Client: What surface does this nanobody cover on its target, a bacterial peptidase C51 domain-containing protein?

Consultant: A patch of helices and loops, with exposed aromatic rings beside positively charged side chains. The structures and outcomes here are all computed, with no experiment behind them.

Client: The target sequence is: MSQPYIKVLNRTDPNRCNCVKYARSKVSSLPYGLWTLWSKKRSINSQKPKKYSVAIMNVGFWGHVGFVKKVGSNHLTIREANYKSCTITERHDTAKALKIIGYYAK

The starting nanobody is: QVQLVESGGGLVQAGGSLRLSCAASGATSSIALMTWFRQAPGKEREFVAAVLVGSGSTTYLPSVKGRFTISRDNAKNTVYLQMSSLKPEDTAVYYCGGLALVGGDPDNPIFYWGQGTQVTVSS

Co-folded model of the target and the binder:
Amino acid sequence: MSQPYIKVLNRTDPNRCNCVKYARSKVSSLPYGLWTLWSKKRSINSQKPKKYSVAIMNVGFWGHVGFVKKVGSNHLTIREANYKSCTITERHDTAKALKIIGYYAK
Amino acid sequence: QVQLVESGGGLVQAGGSLRLSCAASGATSSIALMTWFRQAPGKEREFVAAVLVGSGSTTYLPSVKGRFTISRDNAKNTVYLQMSSLKPEDTAVYYCGGLALVGGDPDNPIFYWGQGTQVTVSS
């Protein structure tokens, strides 16, 4: 079983303070207007995790998004901006622990 | 800079109705989303309703859907919350919120709050 983790990847990415801009830098087709959880939910087009998709996370009124780097049998690896303030981090955990409610897949 | 001023709060009996207004001033052309939130004593601020300025699409807190209607008057830069079938649990300070896009950047919004207006629903 893989262990959950979080690690800082870098503090220099130009999109490090904006989760949507970072995710769009990885998945260029991500729609615009993803301001709130409500608007982010409207981008969901899959309930299945997929490598190189965008995960939508239920973390309050604003919501959050992250880039799916790897899909394991029970865990996902996501890369995201601004989970830790103005940094790029990588997290590895279950979809439930990551608070993922759906995905935008190209 | 956007300023938001709520009005229309007051005391009303259960089953009654109120219409809240939120007047926006300043850089109002940058507003993309208008919202209502509420905060009851001892509770966190709770989303109530929102309207997208462009499409007019709306969304509501489930417990108020069918009883509350958000609407907007473009000419007056004013958003309304029509509340009907009011219940004591709707008692709260109601806050108007506006999301503005700085420099037209759709990925960099700023959110502005009004001062709030008290709604009290007596049983």
């Amino acid at each position: 079983m893989s262990q959950p983790y979080i690690k800082v990847l870098n503090r220099t990415d130009p999109n490090r303070c904006n989760c949507v801009k970072y995710a769009r830098s990885k998945v260029s087709s991500l729609p615009y207007g993803l301001w709130t959880l409500w608007s982010k939910k409207r981008s969901i087009n899959s309930q299945k995790p997929k490598k190189y998709s965008v995960a939508i996370m239920n973390v309050g009124f604003w919501g959050h998004v992250g880039f799916v780097k790897k899909v394991g049998s029970n865990h996902l690896t996501i890369r995201e901006a601004n989970y830790k303030s103005c940094t790029i981090t990588e997290r590895h955990d279950t979809a439930k622990a990551l608070k993922i409610i759906g995905y935008y897949a190209k | 800079q956007v300023q938001l001023v709520e009005s229309g709060g007051g005391l009303v009996q259960a089953g009654g109705s109120l219409r809240l207004s939120c007047a926006a001033s300043g850089a109002t052309s940058s507003i993309a989303l208008m919202t209502w939130f509420r905060q009851a004593p001892g509770k966190e601020r709770e989303f109530v309703a929102a309207v997208l300025v462009g499409s007019g699409s709306t969304t509501y807190l489930p417990s108020v859907k069918g009883r509350f209607t958000i609407s907007r008057d473009n000419a007056k830069n004013t958003v309304y919350l029509q509340m009907s079938s009011l219940k004591p649990e709707d008692t709260a300070v109601y806050y108007c919120g506006g999301l503005a896009l700085v420099g037209g950047d759709p990925d960099n919004p700023i959110f502005y709050w009004g001062q709030g207006t008290q709604v009290t629903v007596s049983s």

Consultant: Numbering is sequential along each chain, not by an antibody scheme. Each step makes swaps in the binder and is compared with the parent sequence, the best design so far.

Client: Does P to F at position 109, in CDR3, help, hurt or do neither?

Consultant: It helps in the prediction. Proline touches only the target's W35, while phenylalanine reaches W62 too, probably gaining by bridging the two rings. F109 joins the parent sequence.

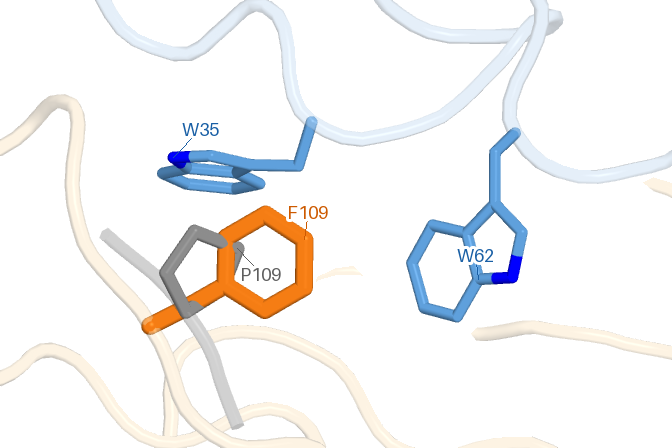
P to F at position 109 beside W35 and W62, with the old side chain gray, the new one orange and target residues blue. Only one of the repeated predictions is pictured each time, with dashes for its possible hydrogen bonds; only those that persist from model to model count as bonds in the text.

Client: Gain, loss or no change from T to N at position 59, in CDR2?

Consultant: A predicted gain, so N59 is carried forward. Both side chains lie against the target's W38, and the contacts don't explain the difference.

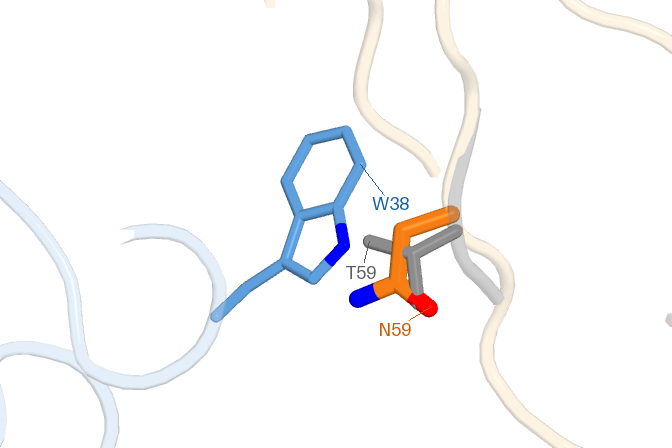
T to N at position 59, with the target's W38.

Client: Does S to W at position 57, in CDR2, cost affinity?

Consultant: Yes, predicted affinity drops. Serine rests against the target's W38, whereas tryptophan only grazes it. The large ring may not fit this spot, and S57 stays.

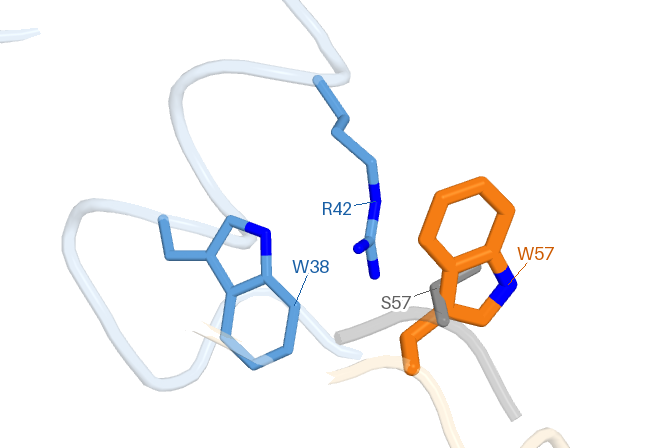
S to W at position 57, with the target's W38 and R42.

Client: How does T to M at position 58, next door, affect the bound state?

Consultant: The modelled bound state is essentially unaltered. Either residue only brushes the target's W38, so extra length seems to buy nothing. T58 stays.

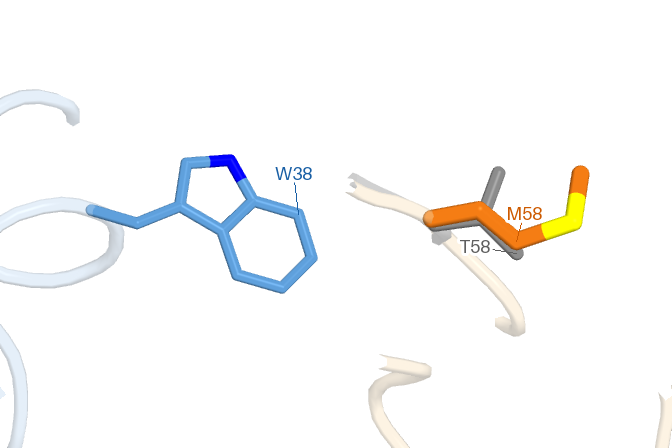
T to M at position 58, with the target's W38.

Client: How do you rate L to M at position 33, N to T at 59 and F to P at 109 together?

Consultant: They hurt the prediction badly and are dropped. In CDR1, leucine skims the target's T36 and W38, while methionine settles against T36. But the other swaps undo both earlier gains, and P109 gives up W62, so methionine can't be judged separately.

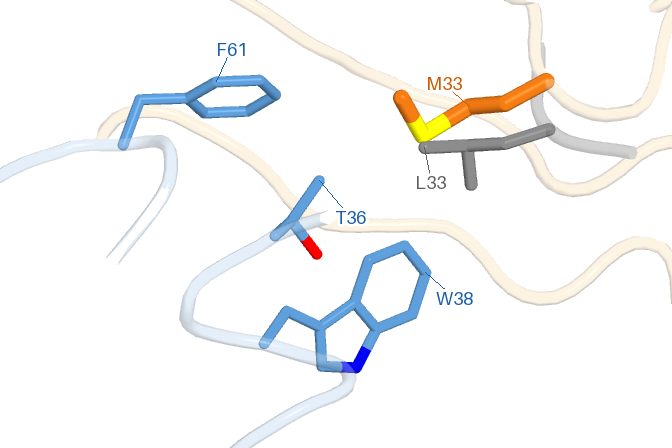
L to M at position 33, with the target's T36, W38 and F61.

Client: Is F to T at position 111, in CDR3, a gain, a loss or neither?

Consultant: A large predicted loss. Threonine still touches the target's W62, and the binder's T35 and A50 even pick up the target's F61. A small polar group probably can't replace a broad ring against tryptophan, so F111 stays.

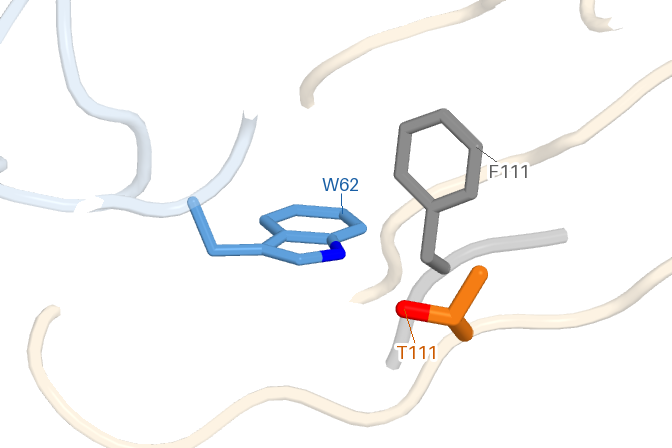
F to T at position 111, with the target's W62.

Client: Is affinity lost with N to T at position 59, L to P at 101 and P to E at 106?

Consultant: No, predicted affinity is about preserved. T59 still meets the target's W38, and P101 still meets W35. E106 loses proline's contact with Y32 but keeps the hydrogen bond to W35, which comes from the backbone. The binder's L33 and D107 gain contact with W38 and V20 respectively. Effects may be cancelling, and the parent sequence stands.

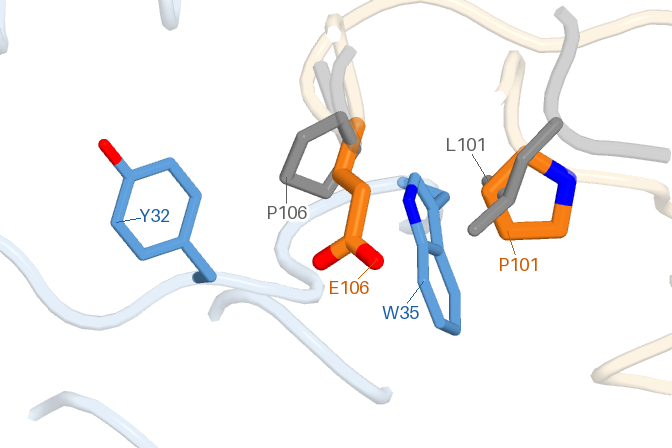
P to E at position 106 and L to P at 101, with the target's Y32 and W35.

Client: What does D to Y at position 107, in CDR3, do to the bound state?

Consultant: The modelled complex is strongly destabilised. Aspartate forms a salt bridge with the target's R24 and a backbone hydrogen bond to N18, and touches K21 and Y32. Tyrosine adds contact with V20 and R24, but trades the bridge for a hydrogen bond and loses the N18 bond. The binder's D105 also loses its bridge to K21. Bulk seems a poor substitute for charge, and D107 stays.

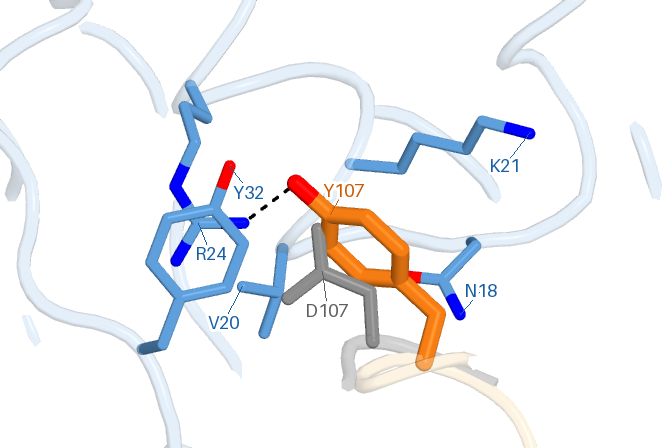
D to Y at position 107, with the target's N18, V20, K21, R24 and Y32.

Client: Is L to R at position 101, in CDR3, helpful, harmful or neutral?

Consultant: Very harmful in the prediction, so L101 stays. Leucine lies against the target's W35, while arginine finds no lasting partner. Since proline also keeps that contact, a compact nonpolar residue probably suits the site.

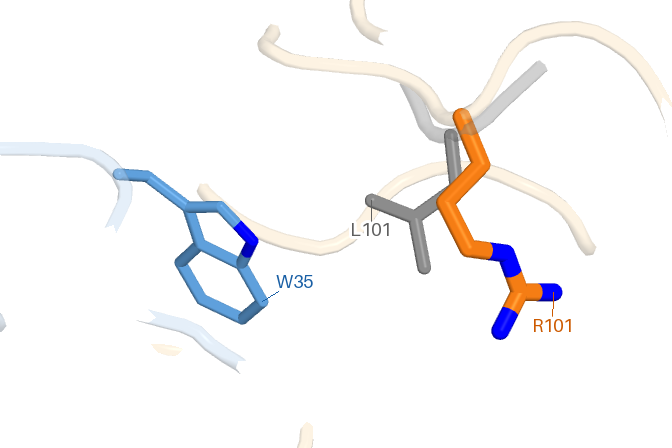
L to R at position 101, with the target's W35.

Client: Gain, loss or no change from L to G at position 99, D to E at 105 and F to W at 109?

Consultant: A large predicted loss, and none is kept. Within CDR3, E105 retains the salt bridge to the target's K21, and W109 still spans W35 and W62. Glycine loses leucine's hold on W35, making it the likeliest cause, though this step can't isolate it.

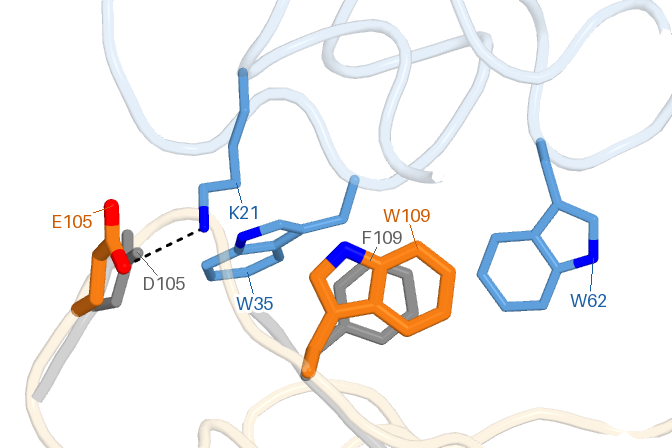
F to W at position 109 and D to E at 105, with the target's K21, W35 and W62.

Client: Does the variant with D to N at position 107 lose affinity?

Consultant: Yes, predicted affinity falls sharply. Asparagine has nearly the same shape and keeps the contacts with the target's N18, K21 and Y32, but offers R24 a hydrogen bond instead of a salt bridge. That points to the negative charge itself, so D107 stays.

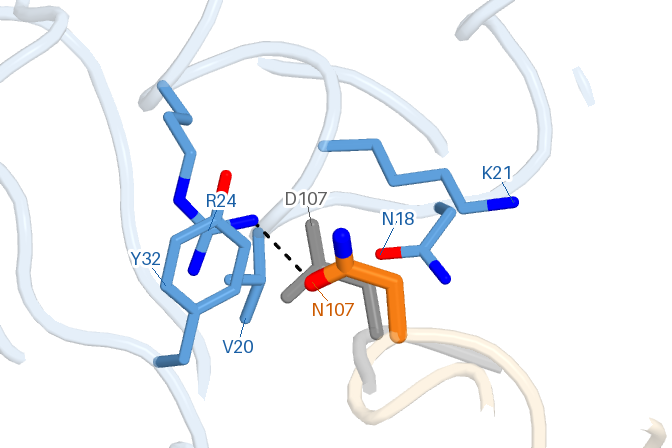
D to N at position 107, with the target's N18, V20, K21, R24 and Y32.

Client: How does the bound state respond to D to A at position 107?

Consultant: It is greatly destabilised in the model. Alanine still touches the target's K21 and Y32 but loses R24 and N18. The binder's N108 gains a hydrogen bond to K21, while D105 loses its bridge there. Large, similar or small, these neutral replacements all fall short, so aspartate remains.

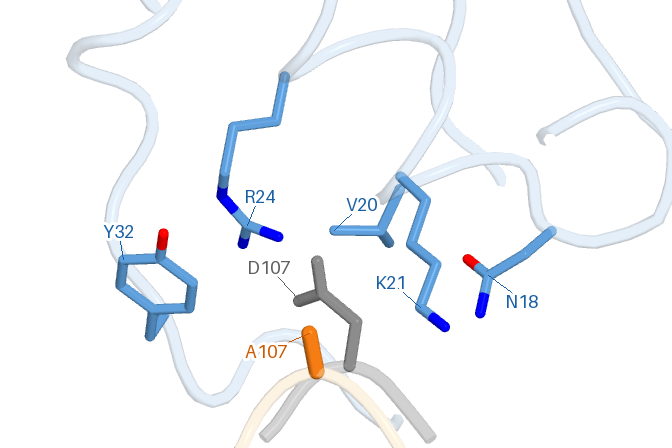
D to A at position 107, with the target's N18, V20, K21, R24 and Y32.

Client: How would you rate L to R at position 99?

Consultant: It hurts the prediction severely, and L99 stays. Leucine sits against the target's W35, but the arginine variant can't be placed reliably, leaving no contacts to interpret. A long, charged side chain plausibly clashes with this nonpolar spot.

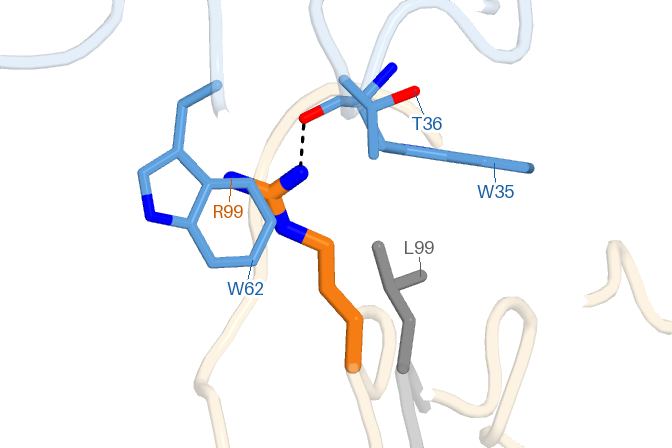
L to R at position 99, with the target's W35, T36 and W62.

Client: Do we gain or lose from L to F at position 33, N to T at 59 and F to P at 109?

Consultant: The prediction is a heavy loss, and the parent sequence holds. F33 reaches the target's W35, T36 and F61, where leucine makes only glancing contact. T59 still meets W38, but P109 forfeits W62. Like methionine, phenylalanine fails to offset these two reversions, and its own effect is unknown.

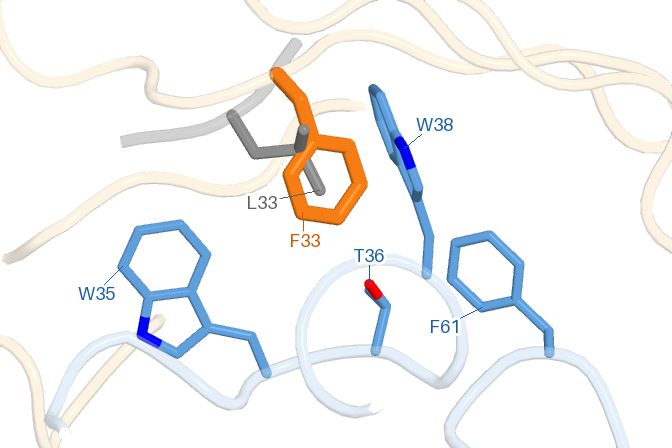
L to F at position 33, with the target's W35, T36, W38 and F61.

Client: Does F to M at position 111 lower affinity?

Consultant: Yes, computed affinity is lower, though the drop is smaller than with threonine. Methionine keeps contact with the target's W62. The trend suggests that nonpolar bulk helps and a flat ring helps most, so F111 stays.

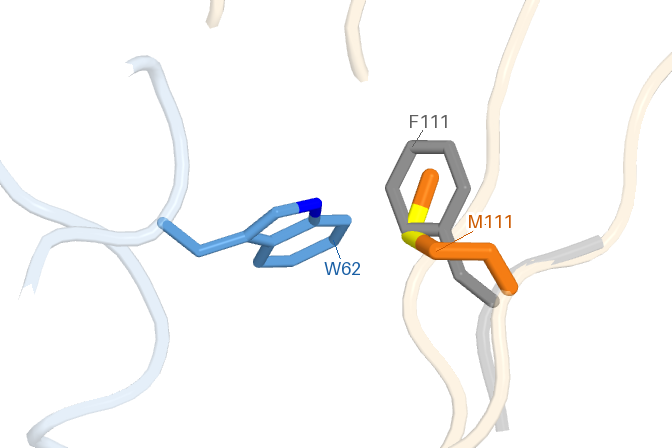
F to M at position 111, with the target's W62.

Client: How would you characterise the bound state with F to M at position 109?

Consultant: Destabilised, by prediction. Like proline, methionine touches the target's W35 but misses W62, supporting the idea that spanning both matters. F109 stays.

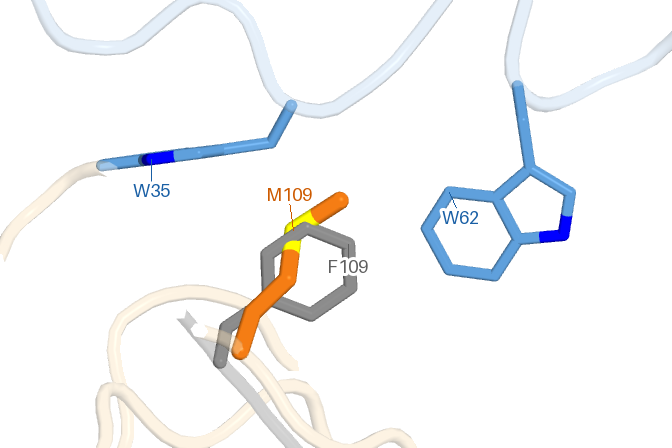
F to M at position 109, with the target's W35 and W62.

Client: Do L to M at position 52, S to D at 57 and N to D at 108 help or hurt?

Consultant: They help in the prediction, and all are kept. In CDR2, M52 gives up the target's W35, keeps W38 and adds S39 and R42. D57 stays against W38 and forms a salt bridge with R42. In CDR3, N108 only skims N18 and K21, whereas D108 forms a salt bridge with K21. Matching charges is a plausible explanation, but no single swap can take the credit.

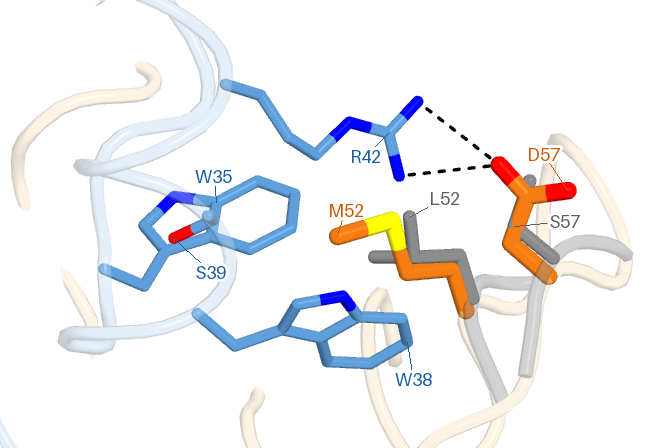
L to M at position 52 and S to D at 57, with the target's W35, W38, S39 and R42.

Client: Which design is best overall?

Consultant: That one, carrying M52, D57, N59, D108 and F109. Its predicted interface is confident and far better than the starting one.

Its sequence is: QVQLVESGGGLVQAGGSLRLSCAASGATSSIALMTWFRQAPGKEREFVAAVMVGSGDTNYLPSVKGRFTISRDNAKNTVYLQMSSLKPEDTAVYYCGGLALVGGDPDDFIFYWGQGTQVTVSS

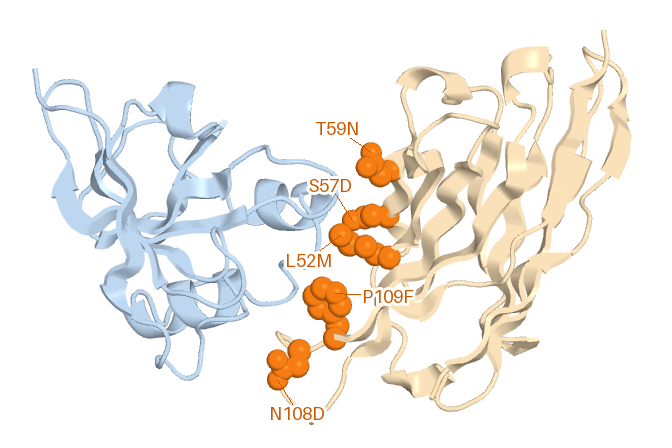
The whole final complex, with the target pale blue, the binder pale orange and side chains that differ from the start as orange spheres.

Client: So what does this target want from a binder?

Consultant: The predictions favor nonpolar cover for its tryptophans and acidic partners for its positive charges. On the binder, that means leucines at 99 and 101 against W35, phenylalanine at 109 spanning W35 and W62, and another at 111 against W62. Framework F37 and F47 cover the target's F61, though neither is tested.

The clearest charge preference is binder D107 facing R24. D105 and D108 pair with the target's K21, and D57 with R42, while M52 and N59 lie against W38. Of these, only N59 is shown to help by itself.

The predictions argue against neutralising 107, putting arginine at 99 or 101, giving up the rings at 109 or 111, and placing tryptophan at 57.